Antibody Fv design against an Enterobacteriaceae stress response protein

The target is a stress response protein from Enterobacteriaceae, possibly a single domain of it. The site is a short helix near its N-terminus and the surrounding loops.

Target sequence: MQKKMTVDFANTMHDGASVSLRGNLISHKGEDRYVFRDKSGEINVVIPAAVFDGREVQPDQMINISGSLDKKSAPAVVRVTHLQK

Starting Fv: VH: DVQLQESGPSLVKPSQTLSLTCSVTGDSISGDSSSWIRKFPGNRLEYMGYVFDEILKKYNPSLKSRISITRDTSKNQYYLDLNSVTTEDTATYYCANGPLEYWGQGTLVTVSA VL: DIVLTQSPATLSVTPGNSVSLSCRASQSLDDYLHWYQQKSHESPRLLIKYVDELESGIPSRFRGRGRGTRFRLSINSVETEDFGMYFCQQADRMPFTFGGGTKLEIK

Numbering is sequential along each chain. Binder residues are labelled heavy or light; all others belong to the target. The helix contributes Asp8, Phe9, Asn11 and Thr12, and the loops contribute Lys3 to Thr6, Met13 to Asp15, Lys39, Ser40 and Lys71. All structures and binding effects here are computed, not measured. Each candidate is compared with the best so far, called the working design.

The first candidate carries heavy S33K. The serine hydrogen-bonds to Lys71 and the Asn11 backbone and rests against Thr12. Computed binding goes down sharply, and no reliable complex is modelled. A lysine is probably too long for this spot, and it brings positive charge near Lys71.

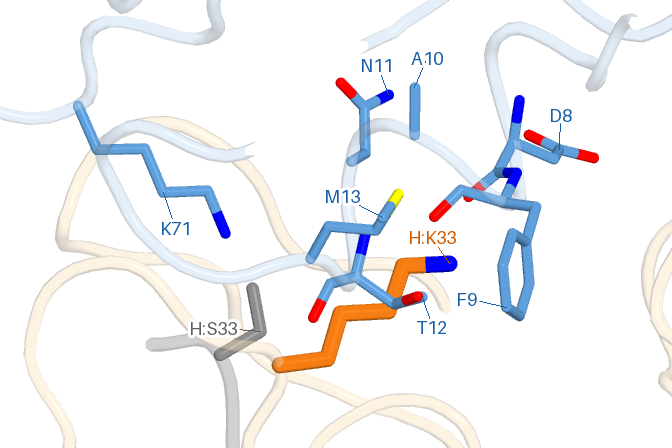
Heavy S33K laid onto the earlier pose near Asn11, Thr12 and Lys71, with the old side chain gray, the new one orange and target residues blue. Dashes in these pictures mark polar contacts in a single prediction; the discussion ignores those that don't recur across predictions.

The next candidate combines heavy D32E, F52R and K58R. Heavy Asp32 lies against His14 and heavy Phe52 against Lys71, while heavy Lys58 forms a salt bridge with Asp8 and a hydrogen bond to the Ser40 backbone. The predicted effect is strongly negative, with no trustworthy pose. Arginine beside Lys71 could be repelled, but the three swaps cannot be separated.

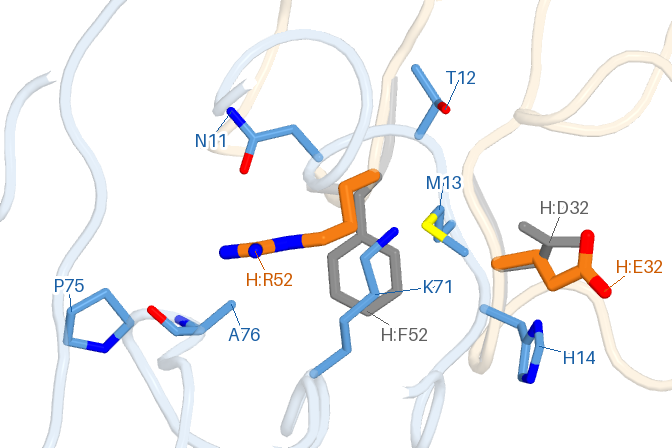
Heavy F52R and D32E laid onto the earlier pose near His14 and Lys71.

Heavy L56F and P99G change a leucine that touches Asn11 and a proline that sits against Phe9. This candidate is expected to be a much weaker binder, and its placement is uncertain. The larger ring may crowd Asn11, or glycine may leave the third heavy-chain loop too flexible.

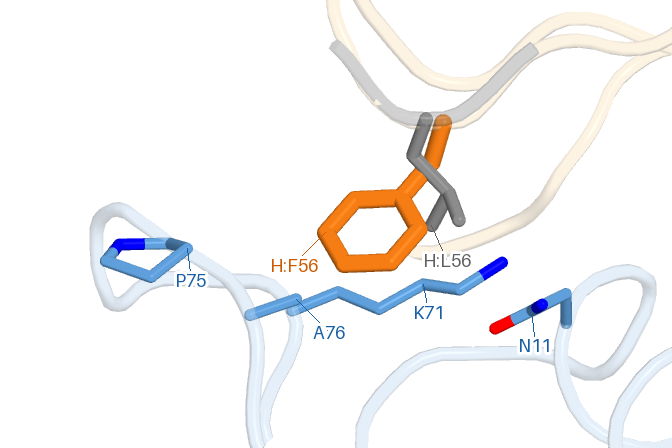
Heavy L56F with Asn11 and Lys71.

Heavy Y50S is paired with heavy K58R. The tyrosine covers Asn11 and Thr12, and the lysine holds Asp8 and Ser40. Computed binding falls steeply, leaving no dependable pose. Serine cannot replace the ring's broad contact with the helix, although the arginine, which keeps the charge but changes the shape, may also contribute.

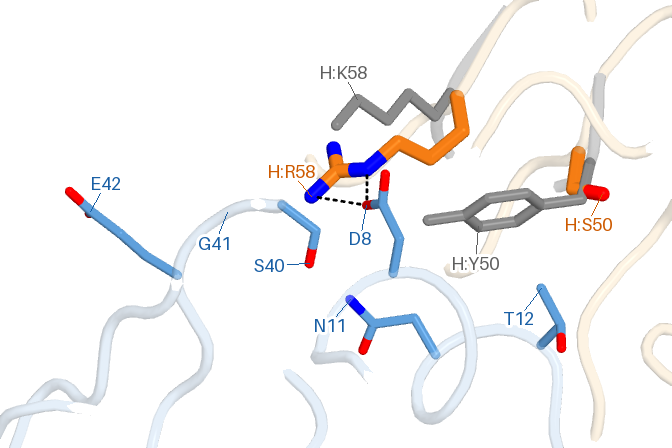
Heavy K58R and Y50S with Asp8, Asn11, Thr12 and Ser40.

Heavy G31I and light F96Y alter a glycine whose backbone bonds to that of Asp15 and a phenylalanine set against Asp8, Phe9 and Thr12. The predicted effect is large and negative, and the complex cannot be modelled with confidence. Branched isoleucine may distort its loop, or the added hydroxyl may fit poorly against the helix.

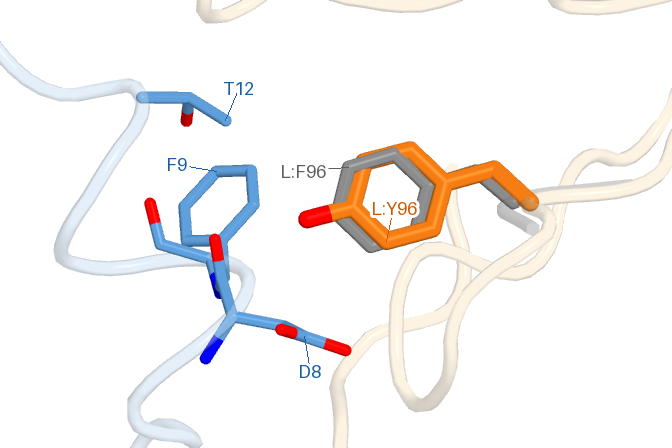
Light F96Y laid onto the earlier pose near Asp8, Phe9 and Thr12.

Heavy P99A, on its own, replaces the proline against Phe9. Computed binding goes up, and this becomes the working design. The alanine only grazes Phe9 and Thr12, while light Arg93 gains contact with Ser40. These contacts do not readily explain the gain; removing the proline ring may let the loop settle more comfortably.

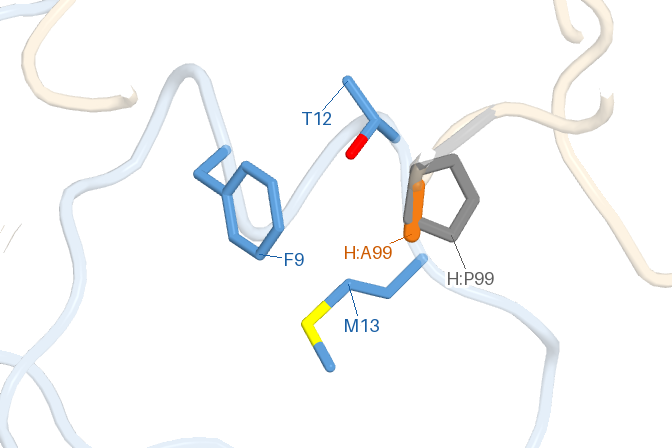
Heavy P99A with Phe9, Thr12 and Met13.

Light D92F and R93L change neighbouring residues. The aspartate has a salt bridge to Lys39 and a backbone hydrogen bond to Thr6; the arginine touches Ser40. The candidate is expected to be a stronger binder, and both swaps join the working design. Light Phe92 keeps the backbone bond and lies against Thr6 and Lys39, and light Leu93 meets Lys39 and Ser40. Heavy Tyr50 gains a hydrogen bond to Asn11. Light Tyr32 gains bonds to the Lys3 and Lys4 backbone but leaves Thr6. Nonpolar packing, together with removal of a positive charge near Lys39, may outweigh the lost salt bridge.

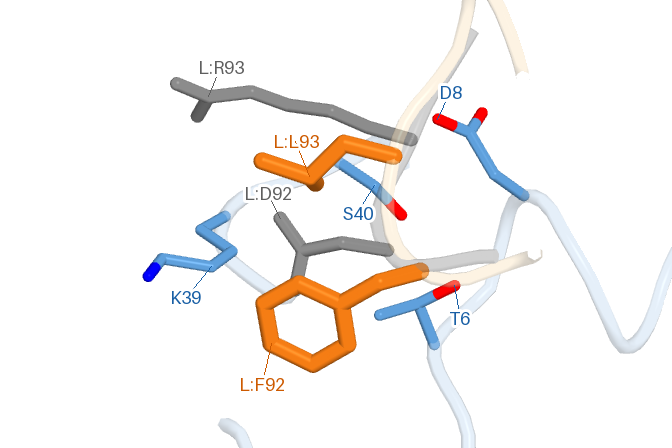
Light D92F and R93L with Thr6, Lys39 and Ser40.

Light E53V replaces a glutamate that by now only brushes Lys3. Computed binding is essentially unchanged, so the working design stays. The valine makes no lasting target contact, suggesting that this position contributes little.

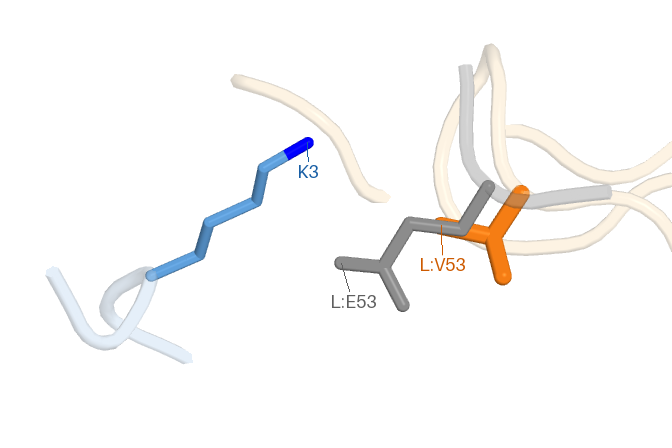
Light E53V with Lys3.

Heavy Y50T comes with light D31Y and F96Y. Heavy Tyr50 bonds to Asn11 and covers Thr12, light Asp31 touches Lys3, and light Phe96 rests on Asp8, Phe9 and Thr12. The predicted effect is strongly negative. Heavy Thr50 loses steady contact, light Tyr96 only skims the helix, and heavy Phe52 shifts toward Asn11 and Thr12. Light Tyr31 touches Lys3 and bonds to the Lys4 backbone, but this apparently cannot offset the looser hold on the helix.

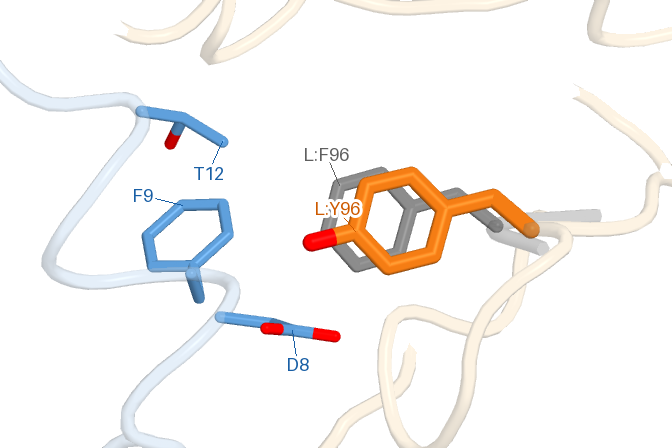
Light F96Y with Asp8, Phe9 and Thr12.

Another candidate combines heavy F52W and K58S with light H34K. The old residues respectively lie against Lys71, hold Asp8 and Ser40, and graze Phe9. Computed binding drops heavily, and no credible pose emerges. Serine cannot make the Asp8 salt bridge, tryptophan needs more room, and lysine puts charge near Phe9; any of these could be responsible.

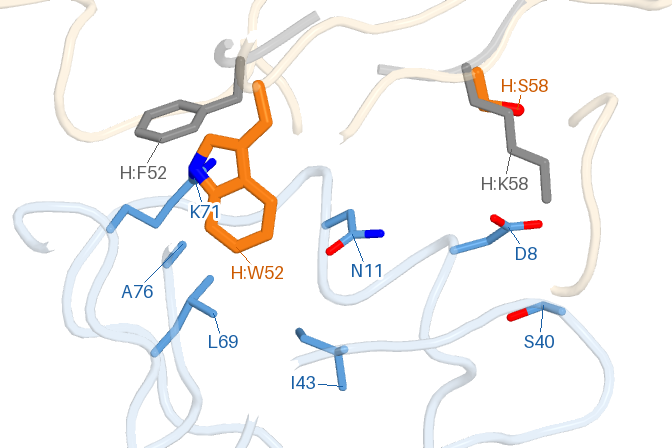
Heavy F52W and K58S with Asp8, Ser40 and Lys71.

Heavy G31N and light L93R replace the glycine bonded to Asp15 and the leucine against Lys39 and Ser40. The result is expected to be a weaker binder. Heavy Asn31 keeps the backbone bond, while light Arg93 touches Ser40 but not Lys39. Contacts shift elsewhere too: heavy Gly98 gains a hydrogen bond to Thr12, and heavy Tyr50 and Lys58 lose theirs to Asn11 and Ser40. Repulsion between the arginine and Lys39 is plausible, though the asparagine may share the blame.

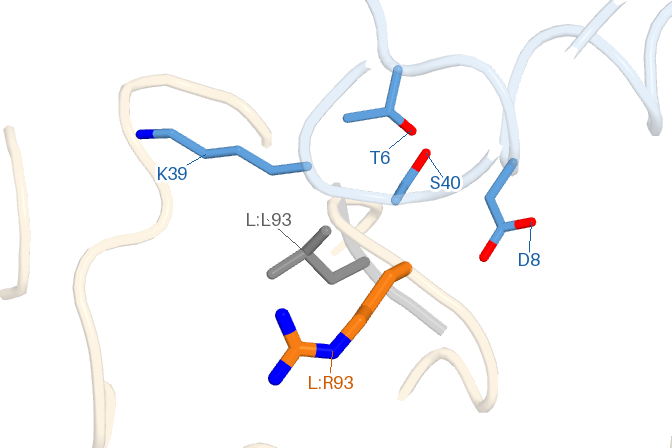
Light L93R with Lys39 and Ser40.

Heavy S33N is combined with light Y32D. The serine contacts Asn11, Thr12 and Lys71; the tyrosine bonds to the backbone from Lys3 to Met5 and lies against that stretch and Phe9. Computed binding goes far down, with no reliable pose. Asparagine may crowd the serine's place, and aspartate is a poor partner for nonpolar Met5 and Phe9.

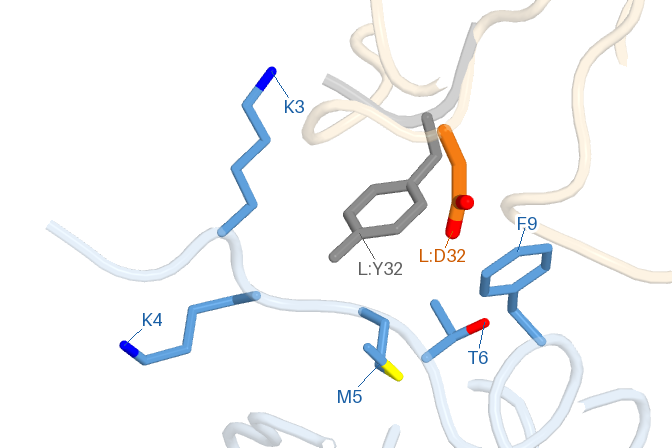
Light Y32D laid onto the earlier pose near Lys3, Lys4, Met5 and Phe9.

Heavy A99L accompanies light D31E and L93R. The alanine grazes Thr12, the aspartate touches Lys3, and the leucine meets Lys39 and Ser40. This is expected to be a far weaker binder, and its pose is unresolved. Leucine may be too bulky beside the helix, and arginine again approaches Lys39, but no swap is isolated.

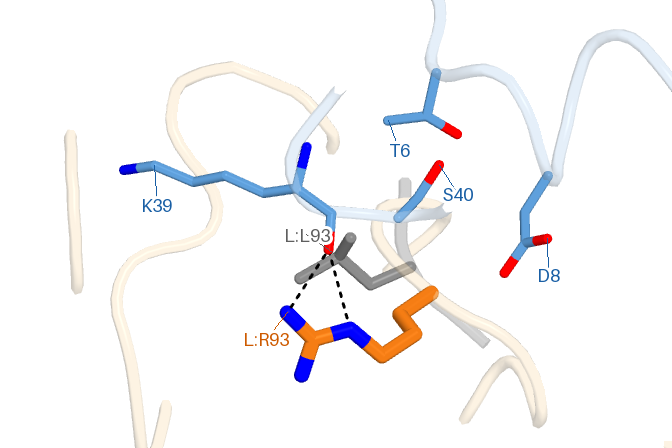
Light L93R with Thr6, Asp8, Lys39 and Ser40.

Light L93K and F96G replace the leucine on Lys39 and Ser40 and the ring on Asp8, Phe9 and Thr12. The predicted effect is heavily negative, with no convincing complex. Glycine probably leaves a hole against the helix, while lysine puts like charge beside Lys39.

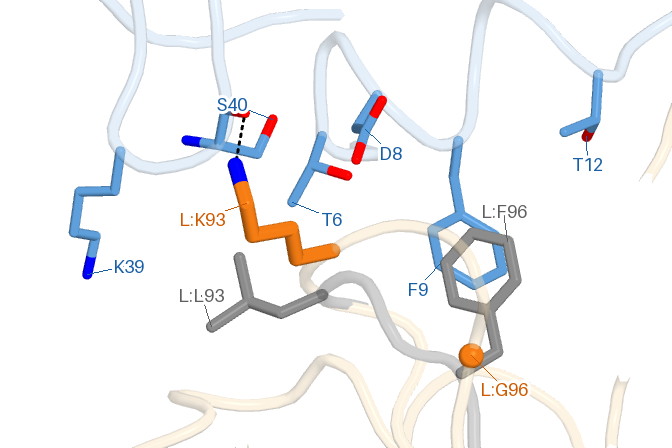
Light L93K and F96G with Asp8, Phe9, Thr12, Lys39 and Ser40.

Light D30E, Y32M and E53V come together. The aspartate, initially paired with Lys39, now has no stable contact. The tyrosine bonds along Lys3 to Met5 and touches Phe9, and the glutamate brushes Lys3. Computed binding goes up greatly, and all three swaps enter the working design. Light Met32 sits against Met5 and Phe9, light Glu30 just reaches Lys39, and light Val53 has no steady contact. Heavy Ala99 now meets Phe9 and bonds backbone to backbone with Thr12, and heavy Asp32 bonds to the His14 backbone. Heavy Tyr50 and Lys58 lose their bonds to Asn11 and Ser40, and light Leu93 leaves Lys39. Flexible, nonpolar methionine may let the helix seat better. E53V alone was neutral, which points toward the other two swaps without separating them.

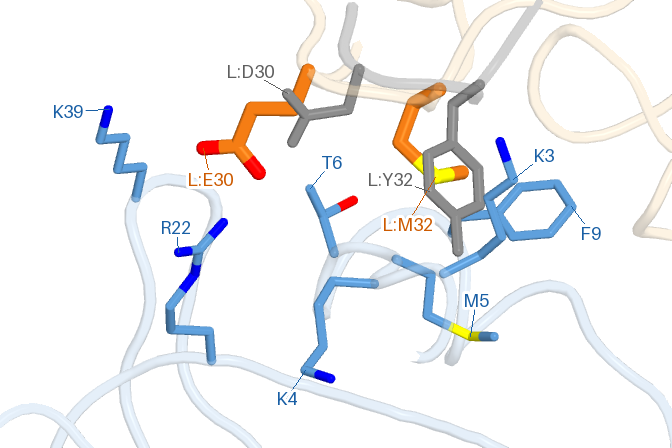
Light Y32M and D30E with Met5, Phe9 and Lys39.

This candidate is the best overall, carrying heavy P99A and light D30E, Y32M, E53V, D92F and R93L. Its interface is modelled with confidence, and it is expected to be a much stronger binder than the starting Fv.

Final Fv: VH: DVQLQESGPSLVKPSQTLSLTCSVTGDSISGDSSSWIRKFPGNRLEYMGYVFDEILKKYNPSLKSRISITRDTSKNQYYLDLNSVTTEDTATYYCANGALEYWGQGTLVTVSA VL: DIVLTQSPATLSVTPGNSVSLSCRASQSLEDMLHWYQQKSHESPRLLIKYVDVLESGIPSRFRGRGRGTRFRLSINSVETEDFGMYFCQQAFLMPFTFGGGTKLEIK

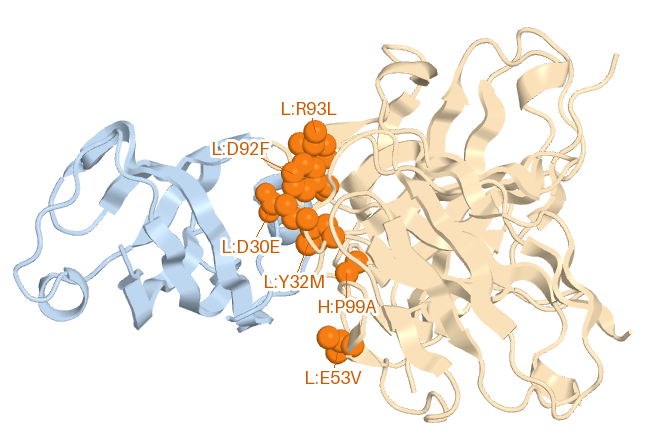
The final complex, with the target pale blue, the binder pale orange and side chains that differ from the start as orange spheres.

The predictions favor a close, largely nonpolar fit around Phe9 and Met5, supplied by light Met32, His34, Tyr50, Ala91 and Phe96, with a small alanine at heavy 99. Along the rest of the helix they favor a small hydrogen-bonding serine at heavy 33 and an aromatic ring at heavy 50. Near Thr6 and Ser40, they favor the hydrophobic pair of light Phe92 and Leu93. The best design also keeps heavy Phe52 against Lys71, salt bridges from heavy Lys58 to Asp8 and light Asp52 to Lys3, and backbone bonds from heavy Gly31 to Asp15 and light Met94 to Asp8.

The predictions argue against lysine at heavy 33. With less certainty, because these swaps came in groups, they discourage positive charge facing Lys39 or Lys71, an acid at light 32, bulk at heavy 99, shrinking heavy Tyr50, and replacing heavy Lys58 or light Phe96.